# Tuning a nanobody against a GIY-YIG nuclease

The target is a GIY-YIG nuclease family protein from a Patescibacteria bacterium, possibly a single domain of it: MYFVYLLKLVNRKIYTGSTPDIKHRIKEHKLGKCKATKDFRPVKLIWCCIFPKRLQARRFENYLKTGSGQAFRNKRLICN

The binder is a nanobody (VHH) that starts as: QVQLQESGGGLVQAGGSLRLSCAASGGTLSNMYLAWFRQAPGKAREFAAGIIWAPPFTDYEDSVKGRFTISRDNAKNTMYLQMNSLKPEDTAVYYCAAYNVYINSDTDDVRYEVYWGKGTQVTVSS

Here is the predicted structure of the unmutated complex.
């Protein structure tokens, strides 16, 4: 089982990540152990999805980090 | 509680085609990763195909690439598997699965469930 997740940062930007252990990974973000997010805490888990295999999760994570993937994310996953 | 029901299995000659359906009730499949697994007699259940939302986010086990096509219709709350050029080694019970996640952003609670259908038999005769 692998997770793809979105965090909302204090600057209102969205961080995209993947992990085999979502609870542990979110704890690391909140404790400031993650370089990409430590300066933008507090962070909030706002979306998550599970994939049966790592490769599937990594492909989707990589897509969400592209320009078209960010547009998809904003329209479909985190509709405001 | 999401409940999944497969249909469309049966007996078909090698080279033939079948279309499997997986209909959901008790909840929506939106935002879930959806998959077909298959289990041949005496073997472990194995991944065959998966989809999240729409193409291009489809995944296929190598032995079915180019022959099987997964799709979904969110308005009908249904997933499909189009199986073409069937071979005797495709004989198995086919299961649909839906991967759901619940989050509570206020408590950081994350729970997940995998919903399984009861399975539909596909038999490919030579």
């Amino acid at each position: 089982m692998y997770f793809v997740y979105l965090l909302k940062l204090v600057n209102r930007k969205i961080y995209t990540g993947s992990t085999p252990d979502i609870k542990h990974r979110i704890k690391e973000h909140k404790l400031g152990k993650c370089k990409a997010t430590k300066d933008f805490r507090p962070v909030k888990l706002i979306w998550c999805c599970i994939f049966p295999k790592r490769l599937q999760a990594r492909r989707f994570e990589n897509y969400l980090k592209t320009g078209s993937g960010q547009a998809f994310r904003n329209k479909r996953l985190i509709c405001n | 509680q999401v409940q999944l029901q497969e249909s469309g299995g049966g007996l078909v000659q090698a080279g033939g085609s079948l279309r499997l359906s997986c209909a959901a009730s008790g909840g929506t499949l939106s935002n879930m990763y959806l998959a077909w697994f298959r289990q041949a007699p005496g073997k472990a259940r194995e991944f065959a195909a998966g989809i999240i939302w729409a193409p291009p986010f489809t995944d296929y086990e190598d032995s079915v690439k180019g022959r099987f096509t997964i799709s979904r219709d969110n308005a009908k709350n249904t997933m499909y598997l189009q199986m073409n050029s069937l071979k005797p080694e495709d004989t198995a019970v086919y299961y649909c699965a839906a991967y759901n996640v619940y989050i509570n952003s206020d408590t950081d609670d994350v729970r997940y469930e995998v919903y399984w259908g009861k399975g539909t038999q596909v038999t490919v005769s030579s």

The site centers on a mostly hydrophobic target strand, Lys44 to Phe51, along with Met1, Phe3 and Pro52. Helices add aromatic residues (Phe60, Tyr63, Phe72) and positive charges (Lys23, Lys30, Arg59). The binder's CDR3 loop covers the strand, CDR1 meets its Phe51 end, and CDR2 reaches the helical aromatics.

Numbering is sequential along each chain and follows no antibody scheme. Every verdict on binding comes from a prediction, and the structures are likewise computed, not measured. Each mutant is compared with the working design, the best one so far.

## I103H

Ile103 in CDR3 rests against the target's Leu45, Ile46 and Trp47. What happens with a more polar histidine?

Result: By the model, binding is about as likely as before. His103 trades target Ile46 for Cys48, and some contacts elsewhere lapse. The starting sequence remains the working design.

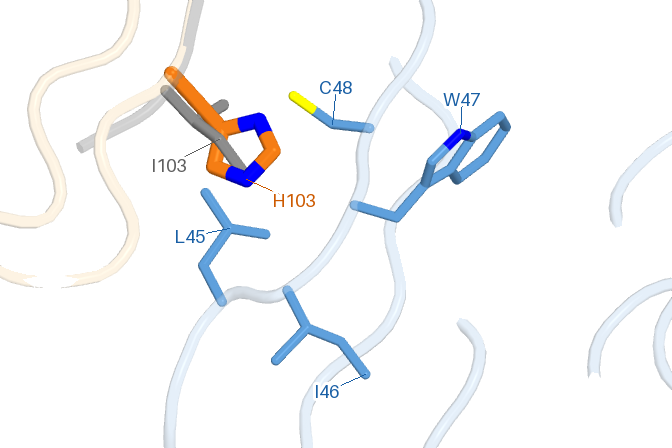
I103H, with the old side chain gray, the new one orange, and target Leu45, Ile46, Trp47 and Cys48 blue. Each close-up shows one of several predicted models, with close polar atoms joined by dashes; the text goes by what most predictions agree on, which may be fewer bonds.

## V114R

CDR3's Val114 touches target Met1. How does a long, charged arginine compare?

Result: The predicted chance of binding holds level, so valine stays. Arg114 finds no lasting partner, which suggests that the original contact contributes little.

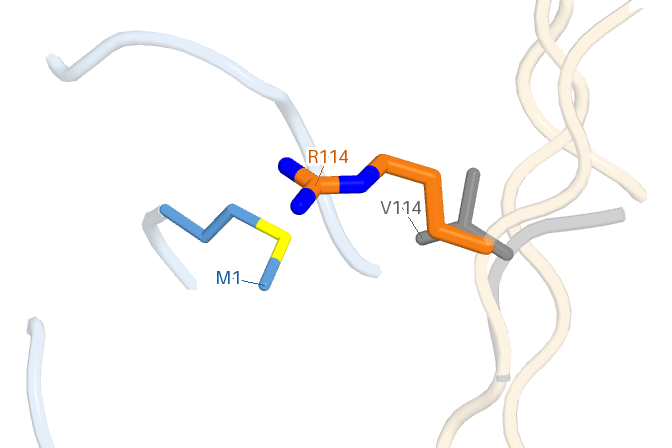
V114R beside target Met1.

## V101P

Val101 in CDR3 lies along target Cys48, Cys49 and Ile50. What does a rigid proline do here?

Result: The model sees no real difference. Pro101 keeps target Cys48 and Ile50, perhaps all that a small nonpolar residue needs here. Valine stays.

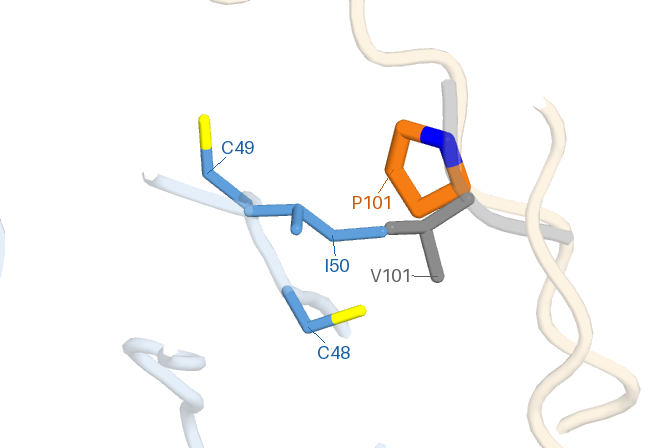
V101P with target Cys48, Cys49 and Ile50.

## T58Q

Thr58 in CDR2 only grazes target Arg59. Does glutamine's extra length matter?

Result: Binding is predicted to be about equally likely. Gln58 is just as marginal to the interface, and the mutation is set aside.

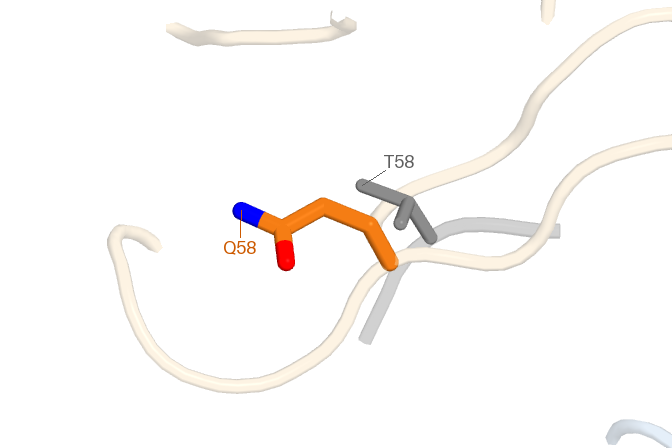
T58Q, with no target residue close enough to draw.

## V101M

What if binder Val101, against target Cys48 to Ile50, becomes a flexible methionine?

Result: The two come out even in the model. Met101 also reaches target Phe3, while binder Tyr33 loses its hydrogen bond to target Gln56. The position seems to accept varied nonpolar shapes, and valine remains.

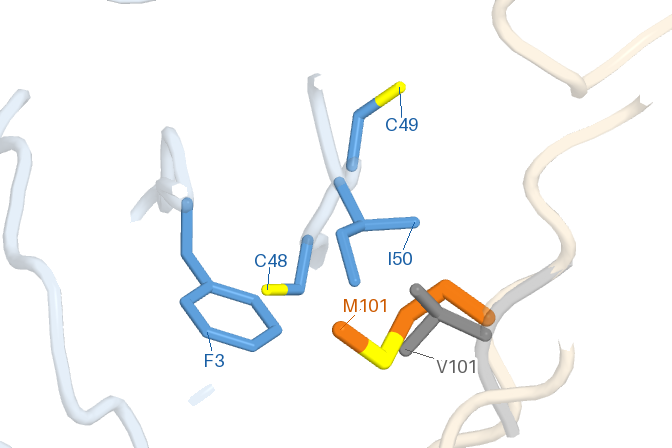
V101M with target Phe3, Cys48, Cys49 and Ile50.

## S105Y

CDR3's Ser105 touches target Lys44 and hydrogen-bonds to the backbone of Leu45. How does a much larger tyrosine fare?

Result: This mutant is more likely to bind, by the model, and becomes the working design. Tyr105 lies against target Ile46 and makes a backbone hydrogen bond with Lys44, which also gains a salt bridge to binder Asp108. The added packing and charge pairing may outweigh contacts lost elsewhere.

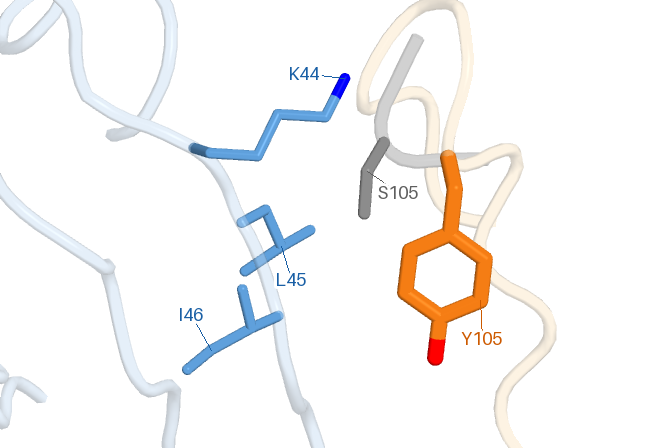
S105Y with target Lys44, Leu45 and Ile46.

## Y99N

Tyr99 in CDR3 spans target Met1, Ile50 and Pro52. What follows from a small, polar asparagine?

Result: The model makes binding less likely. Asn99 still touches target Ile50 and hydrogen-bonds to its backbone, but leaves Met1 and Pro52. That bond probably cannot replace the ring's broad packing, so tyrosine stays.

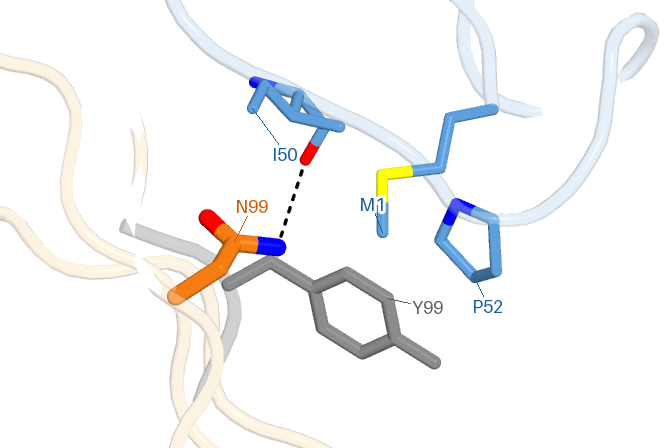
Y99N with target Met1, Ile50 and Pro52.

## Y33W

In CDR1, Tyr33 meets target Phe51 and Pro52 and hydrogen-bonds to Gln56. What does tryptophan change?

Result: Predicted binding becomes more likely, and Y33W joins the working design. Trp33 sits against target Phe51 and Gln56, without the hydrogen bond or the Pro52 contact. Its wider ring may bury more surface, but the contacts offer no clear explanation.

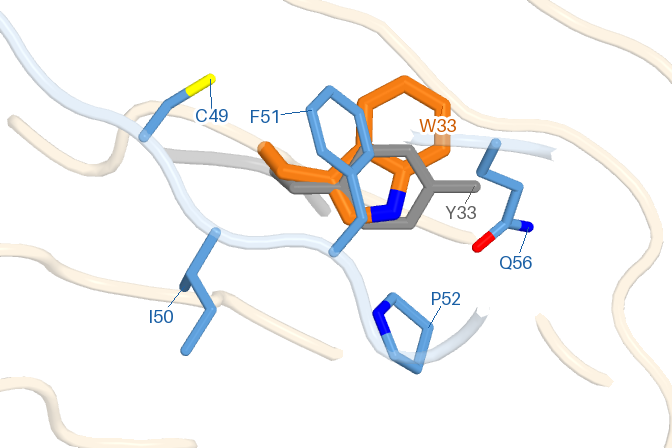
Y33W with target Phe51, Pro52 and Gln56.

## M32A, I103F and V110I

CDR1's Met32 touches target Cys49. In CDR3, Ile103 meets target Leu45, Trp47 and Cys48, and Val110 meets target Phe3 and Ile22. What if the first shrinks and the others grow?

Result: Together they leave the modelled likelihood about where it was, and none is kept. Ala32 hardly reaches the target, Phe103 retains only target Leu45, and Ile110 trades target Phe3 for Leu45. The hydrogen bond and salt bridge to target Lys44 also disappear. Individual effects cannot be separated.

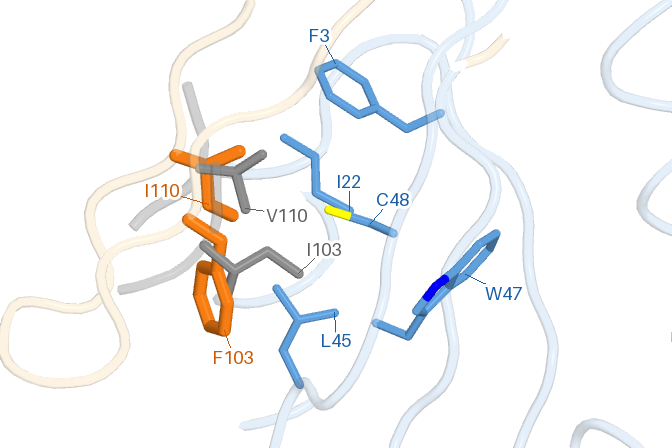
V110I and I103F with target Phe3, Ile22, Leu45, Trp47 and Cys48.

## A54L

Ala54 in CDR2 just brushes target Phe72. How does a longer leucine compare?

Result: It is no more or less likely to bind, by the model. Leu54 does settle against that ring, but the extra contact apparently adds little. Alanine stays.

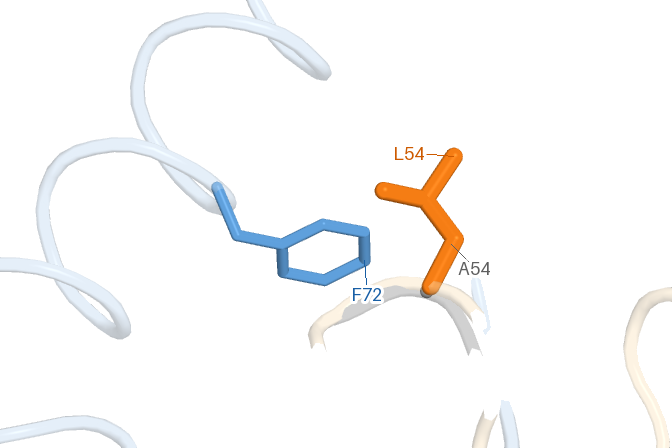
A54L beside target Phe72.

## M32A, W33Y and P55A

In CDR1, Met32 touches target Cys49, and Trp33 meets target Phe51 and Gln56. CDR2's Pro55 rests on target Tyr63 and Phe72. What comes of two alanines and a return to Tyr33?

Result: The model rates this mutant more likely to bind, and all three mutations carry forward. Tyr33 regains target Pro52, Ala32 only skims target Cys49, and Ala55 keeps target Phe72. Binder Phe37, Asp59 and Asp108 gain packing against target Pro52, Arg59 and Lys30, respectively. The loops may settle more comfortably, though no single mutation can be credited.

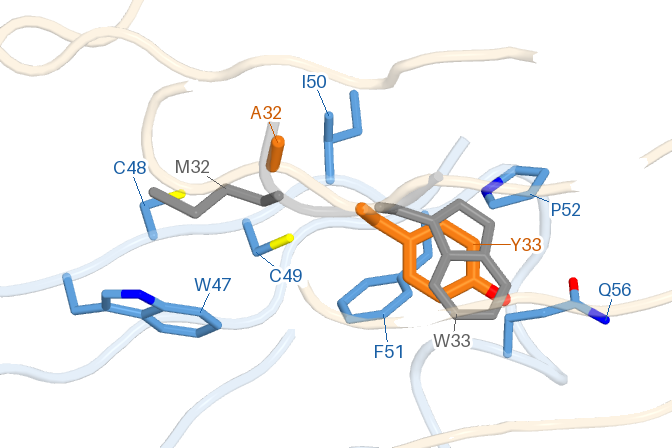
W33Y and M32A with target Trp47 through Pro52 and Gln56.

## F57Y, Y99F and N100L

CDR2's Phe57 lies against target Arg59, Phe60 and Tyr63. In CDR3, Tyr99 covers target Met1, Ile50 and Pro52, while Asn100 has no consistent partner. What happens when all three change?

Result: Predicted binding is about as likely, so the working design stands. Tyr57 leaves target Arg59 but hydrogen-bonds to the backbone of Phe60. Phe99 keeps tyrosine's contacts, and Leu100 only grazes target Ile50. The largely preserved aromatic packing may explain the tie.

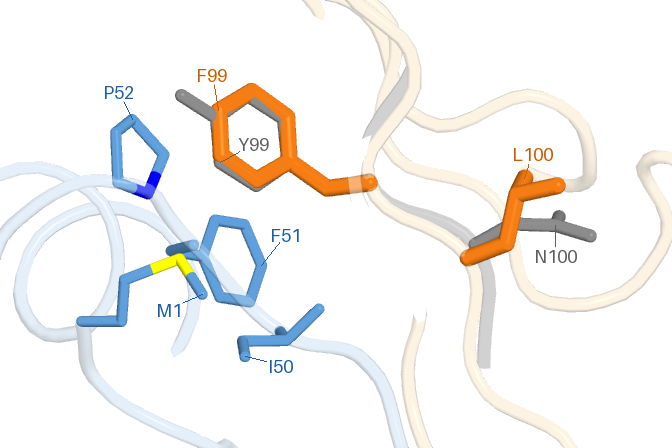
Y99F and N100L with target Met1, Ile50, Phe51 and Pro52.

## N31L

Asn31 in CDR1 sits at the fringe of target Trp47, Cys48 and Cys49. Does a nonpolar leucine make a difference?

Result: The model finds essentially none in the chance of binding. Leu31 makes firmer contact with target Trp47, apparently to little effect, and is not adopted.

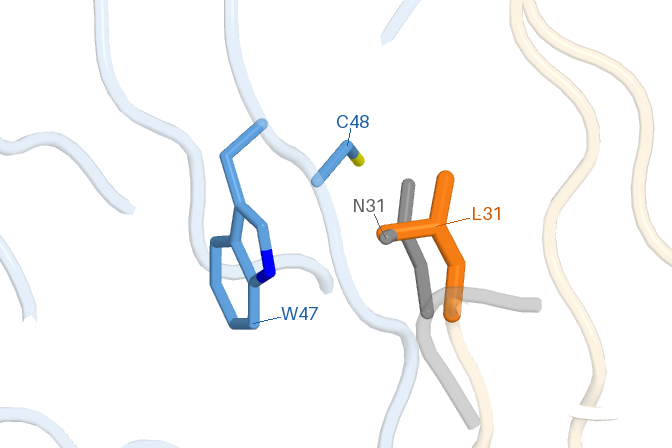
N31L with target Trp47 and Cys48.

## Y99V

How does a compact, nonpolar valine compare with binder Tyr99 over target Met1, Ile50 and Pro52?

Result: This mutant is less likely to bind, by the model, and is dropped. Val99 reaches only target Ile50. Since asparagine also falls short, size and shape seem to matter more than hydrophobicity alone.

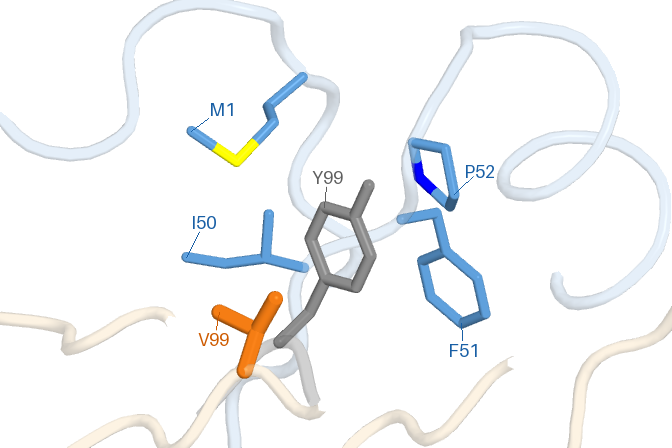
Y99V with target Met1, Ile50, Phe51 and Pro52.

## Y112L

CDR3's Tyr112 nestles against target Met1, Phe3 and Ile50. What does leucine do in its place?

Result: The predicted likelihood of binding falls, so tyrosine stays. Leu112 loses target Phe3, and the missing aromatic contact is a plausible cause. Binder Tyr33 also leaves target Gln56, and binder Asp109 loses its salt bridge to target Lys23.

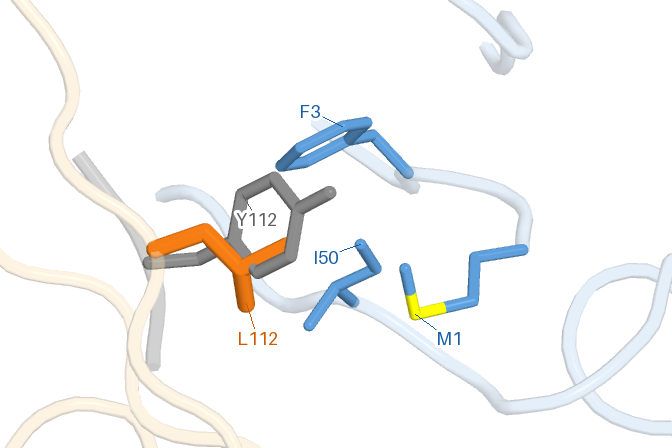
Y112L with target Met1, Phe3 and Ile50.

## D109Q

Asp109 in CDR3 pairs with target Lys23. What if neutral glutamine replaces it?

Result: Binding stays about as likely in the model. Gln109 makes no stable target contact, so this salt bridge looks dispensable. The working design keeps aspartate.

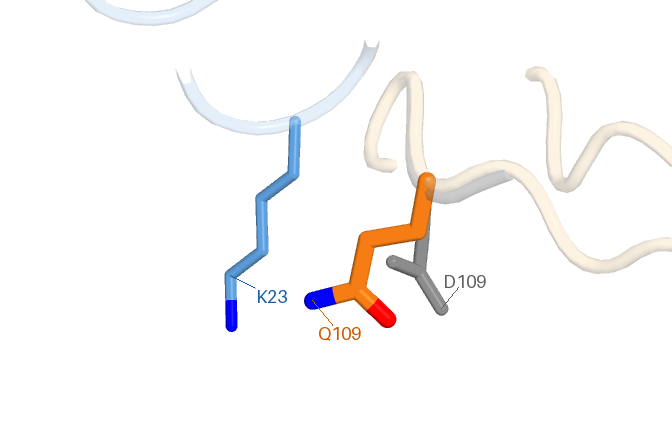
D109Q beside target Lys23.

## Y105F

Binder Tyr105 rests on target Ile46 and makes a backbone hydrogen bond with Lys44. Does its hydroxyl matter?

Result: The model puts the mutant level with the working design. Phe105 keeps both interactions and adds target Asn80, suggesting that the hydroxyl is unnecessary. Tyrosine remains.

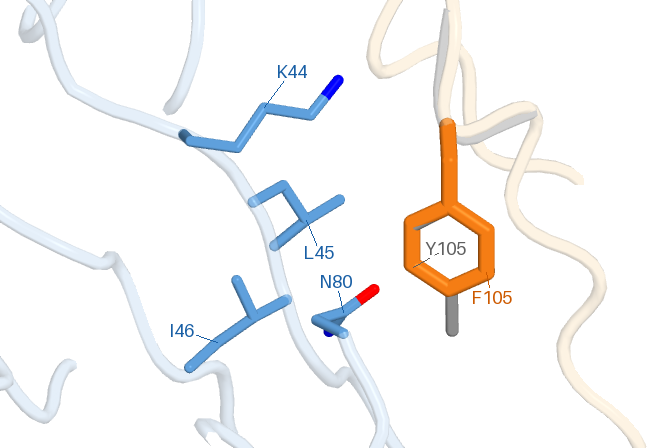
Y105F with target Lys44, Leu45, Ile46 and Asn80.

## I52L, I103F and Y105S

CDR2's Ile52 touches target Phe51 and Phe60. In CDR3, Ile103 meets target Leu45, Trp47 and Cys48, and Tyr105 meets target Lys44 and Ile46. How do leucine, phenylalanine and the original serine fare together?

Result: The predicted chance of binding scarcely moves, and none is kept. Leu52 loses target Phe51, Ser105 recovers its original contacts, and Phe103 adds target Ile46. That last contact might compensate for the missing tyrosine ring, but this mutant cannot isolate the effect.

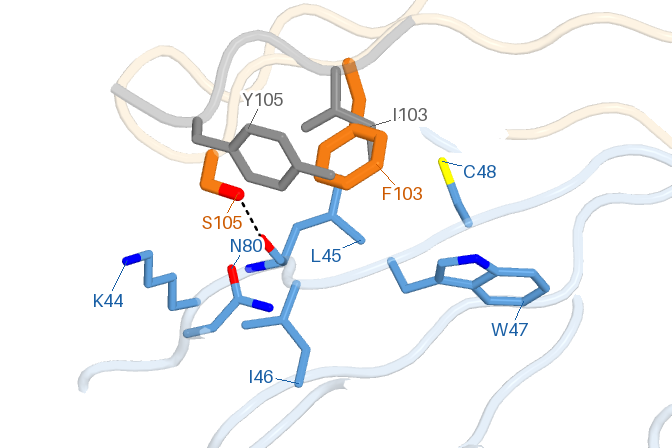
I103F and Y105S with target Lys44 through Cys48 and Asn80.

## Y99F

Binder Tyr99 covers target Met1, Ile50 and Pro52. What happens when only its hydroxyl is removed?

Result: By the model, the two are about equally likely to bind, and tyrosine stays. Phe99 keeps the same partners, pointing to the ring as the useful feature.

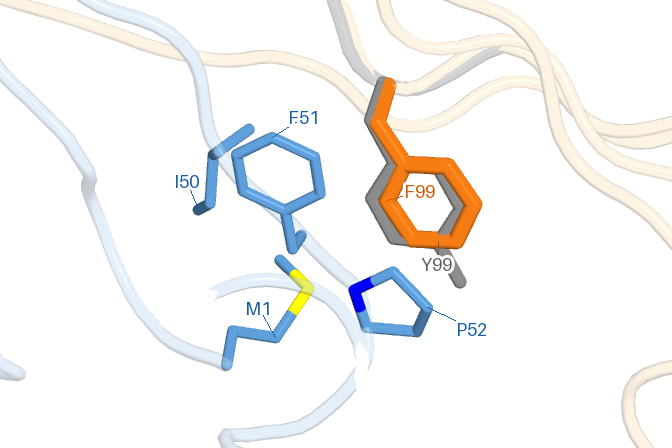
Y99F with target Met1, Ile50, Phe51 and Pro52.

## The final design

The best design overall carries M32A, P55A and S105Y, with position 33 back at tyrosine. By the model, it is far more likely to bind than the start.

Its sequence is: QVQLQESGGGLVQAGGSLRLSCAASGGTLSNAYLAWFRQAPGKAREFAAGIIWAAPFTDYEDSVKGRFTISRDNAKNTMYLQMNSLKPEDTAVYYCAAYNVYINYDTDDVRYEVYWGKGTQVTVSS

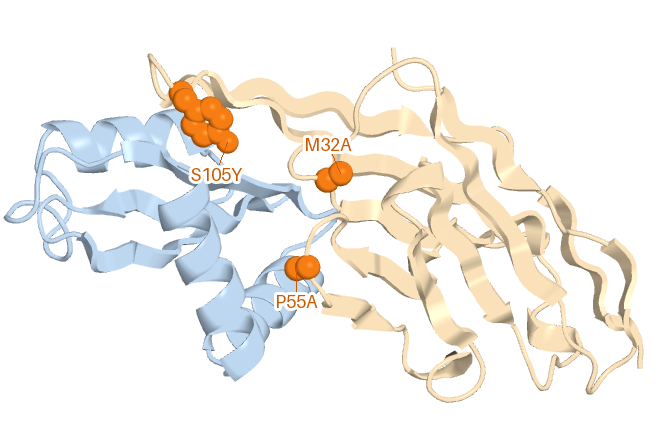
The final complex, with the target pale blue, the binder pale orange and side chains that differ from the start as orange spheres.

## What this target wants

The predictions most clearly favor aromatic rings at binder positions 99 and 112, covering the target patch of Met1, Phe3, Ile50 and Pro52. Tyrosine or phenylalanine serves at 99. Avoid asparagine or valine there, and leucine at 112.

They also favor either ring at binder position 105, over target Ile46, although serine ties when accompanied by I52L and I103F. Alanines at 32 and 55 are favored as a pair alongside Tyr33, while Trp33 is preferred to tyrosine when Met32 and Pro55 are present.

The rest of the modelled interface places binder Val101 and Ile103 along the strand, both tolerant of the substitutions tried, and binder Ile52 and Phe57 around target Phe60. Binder Asp59 pairs with target Arg59, and Asp108 with target Lys30 and Lys44, though neither aspartate is tested by mutation. Extra hydrophobic contact at binder positions 31 and 54 brings no predicted gain, so the priority is to keep broad rings over the hydrophobic strand and its neighboring patch.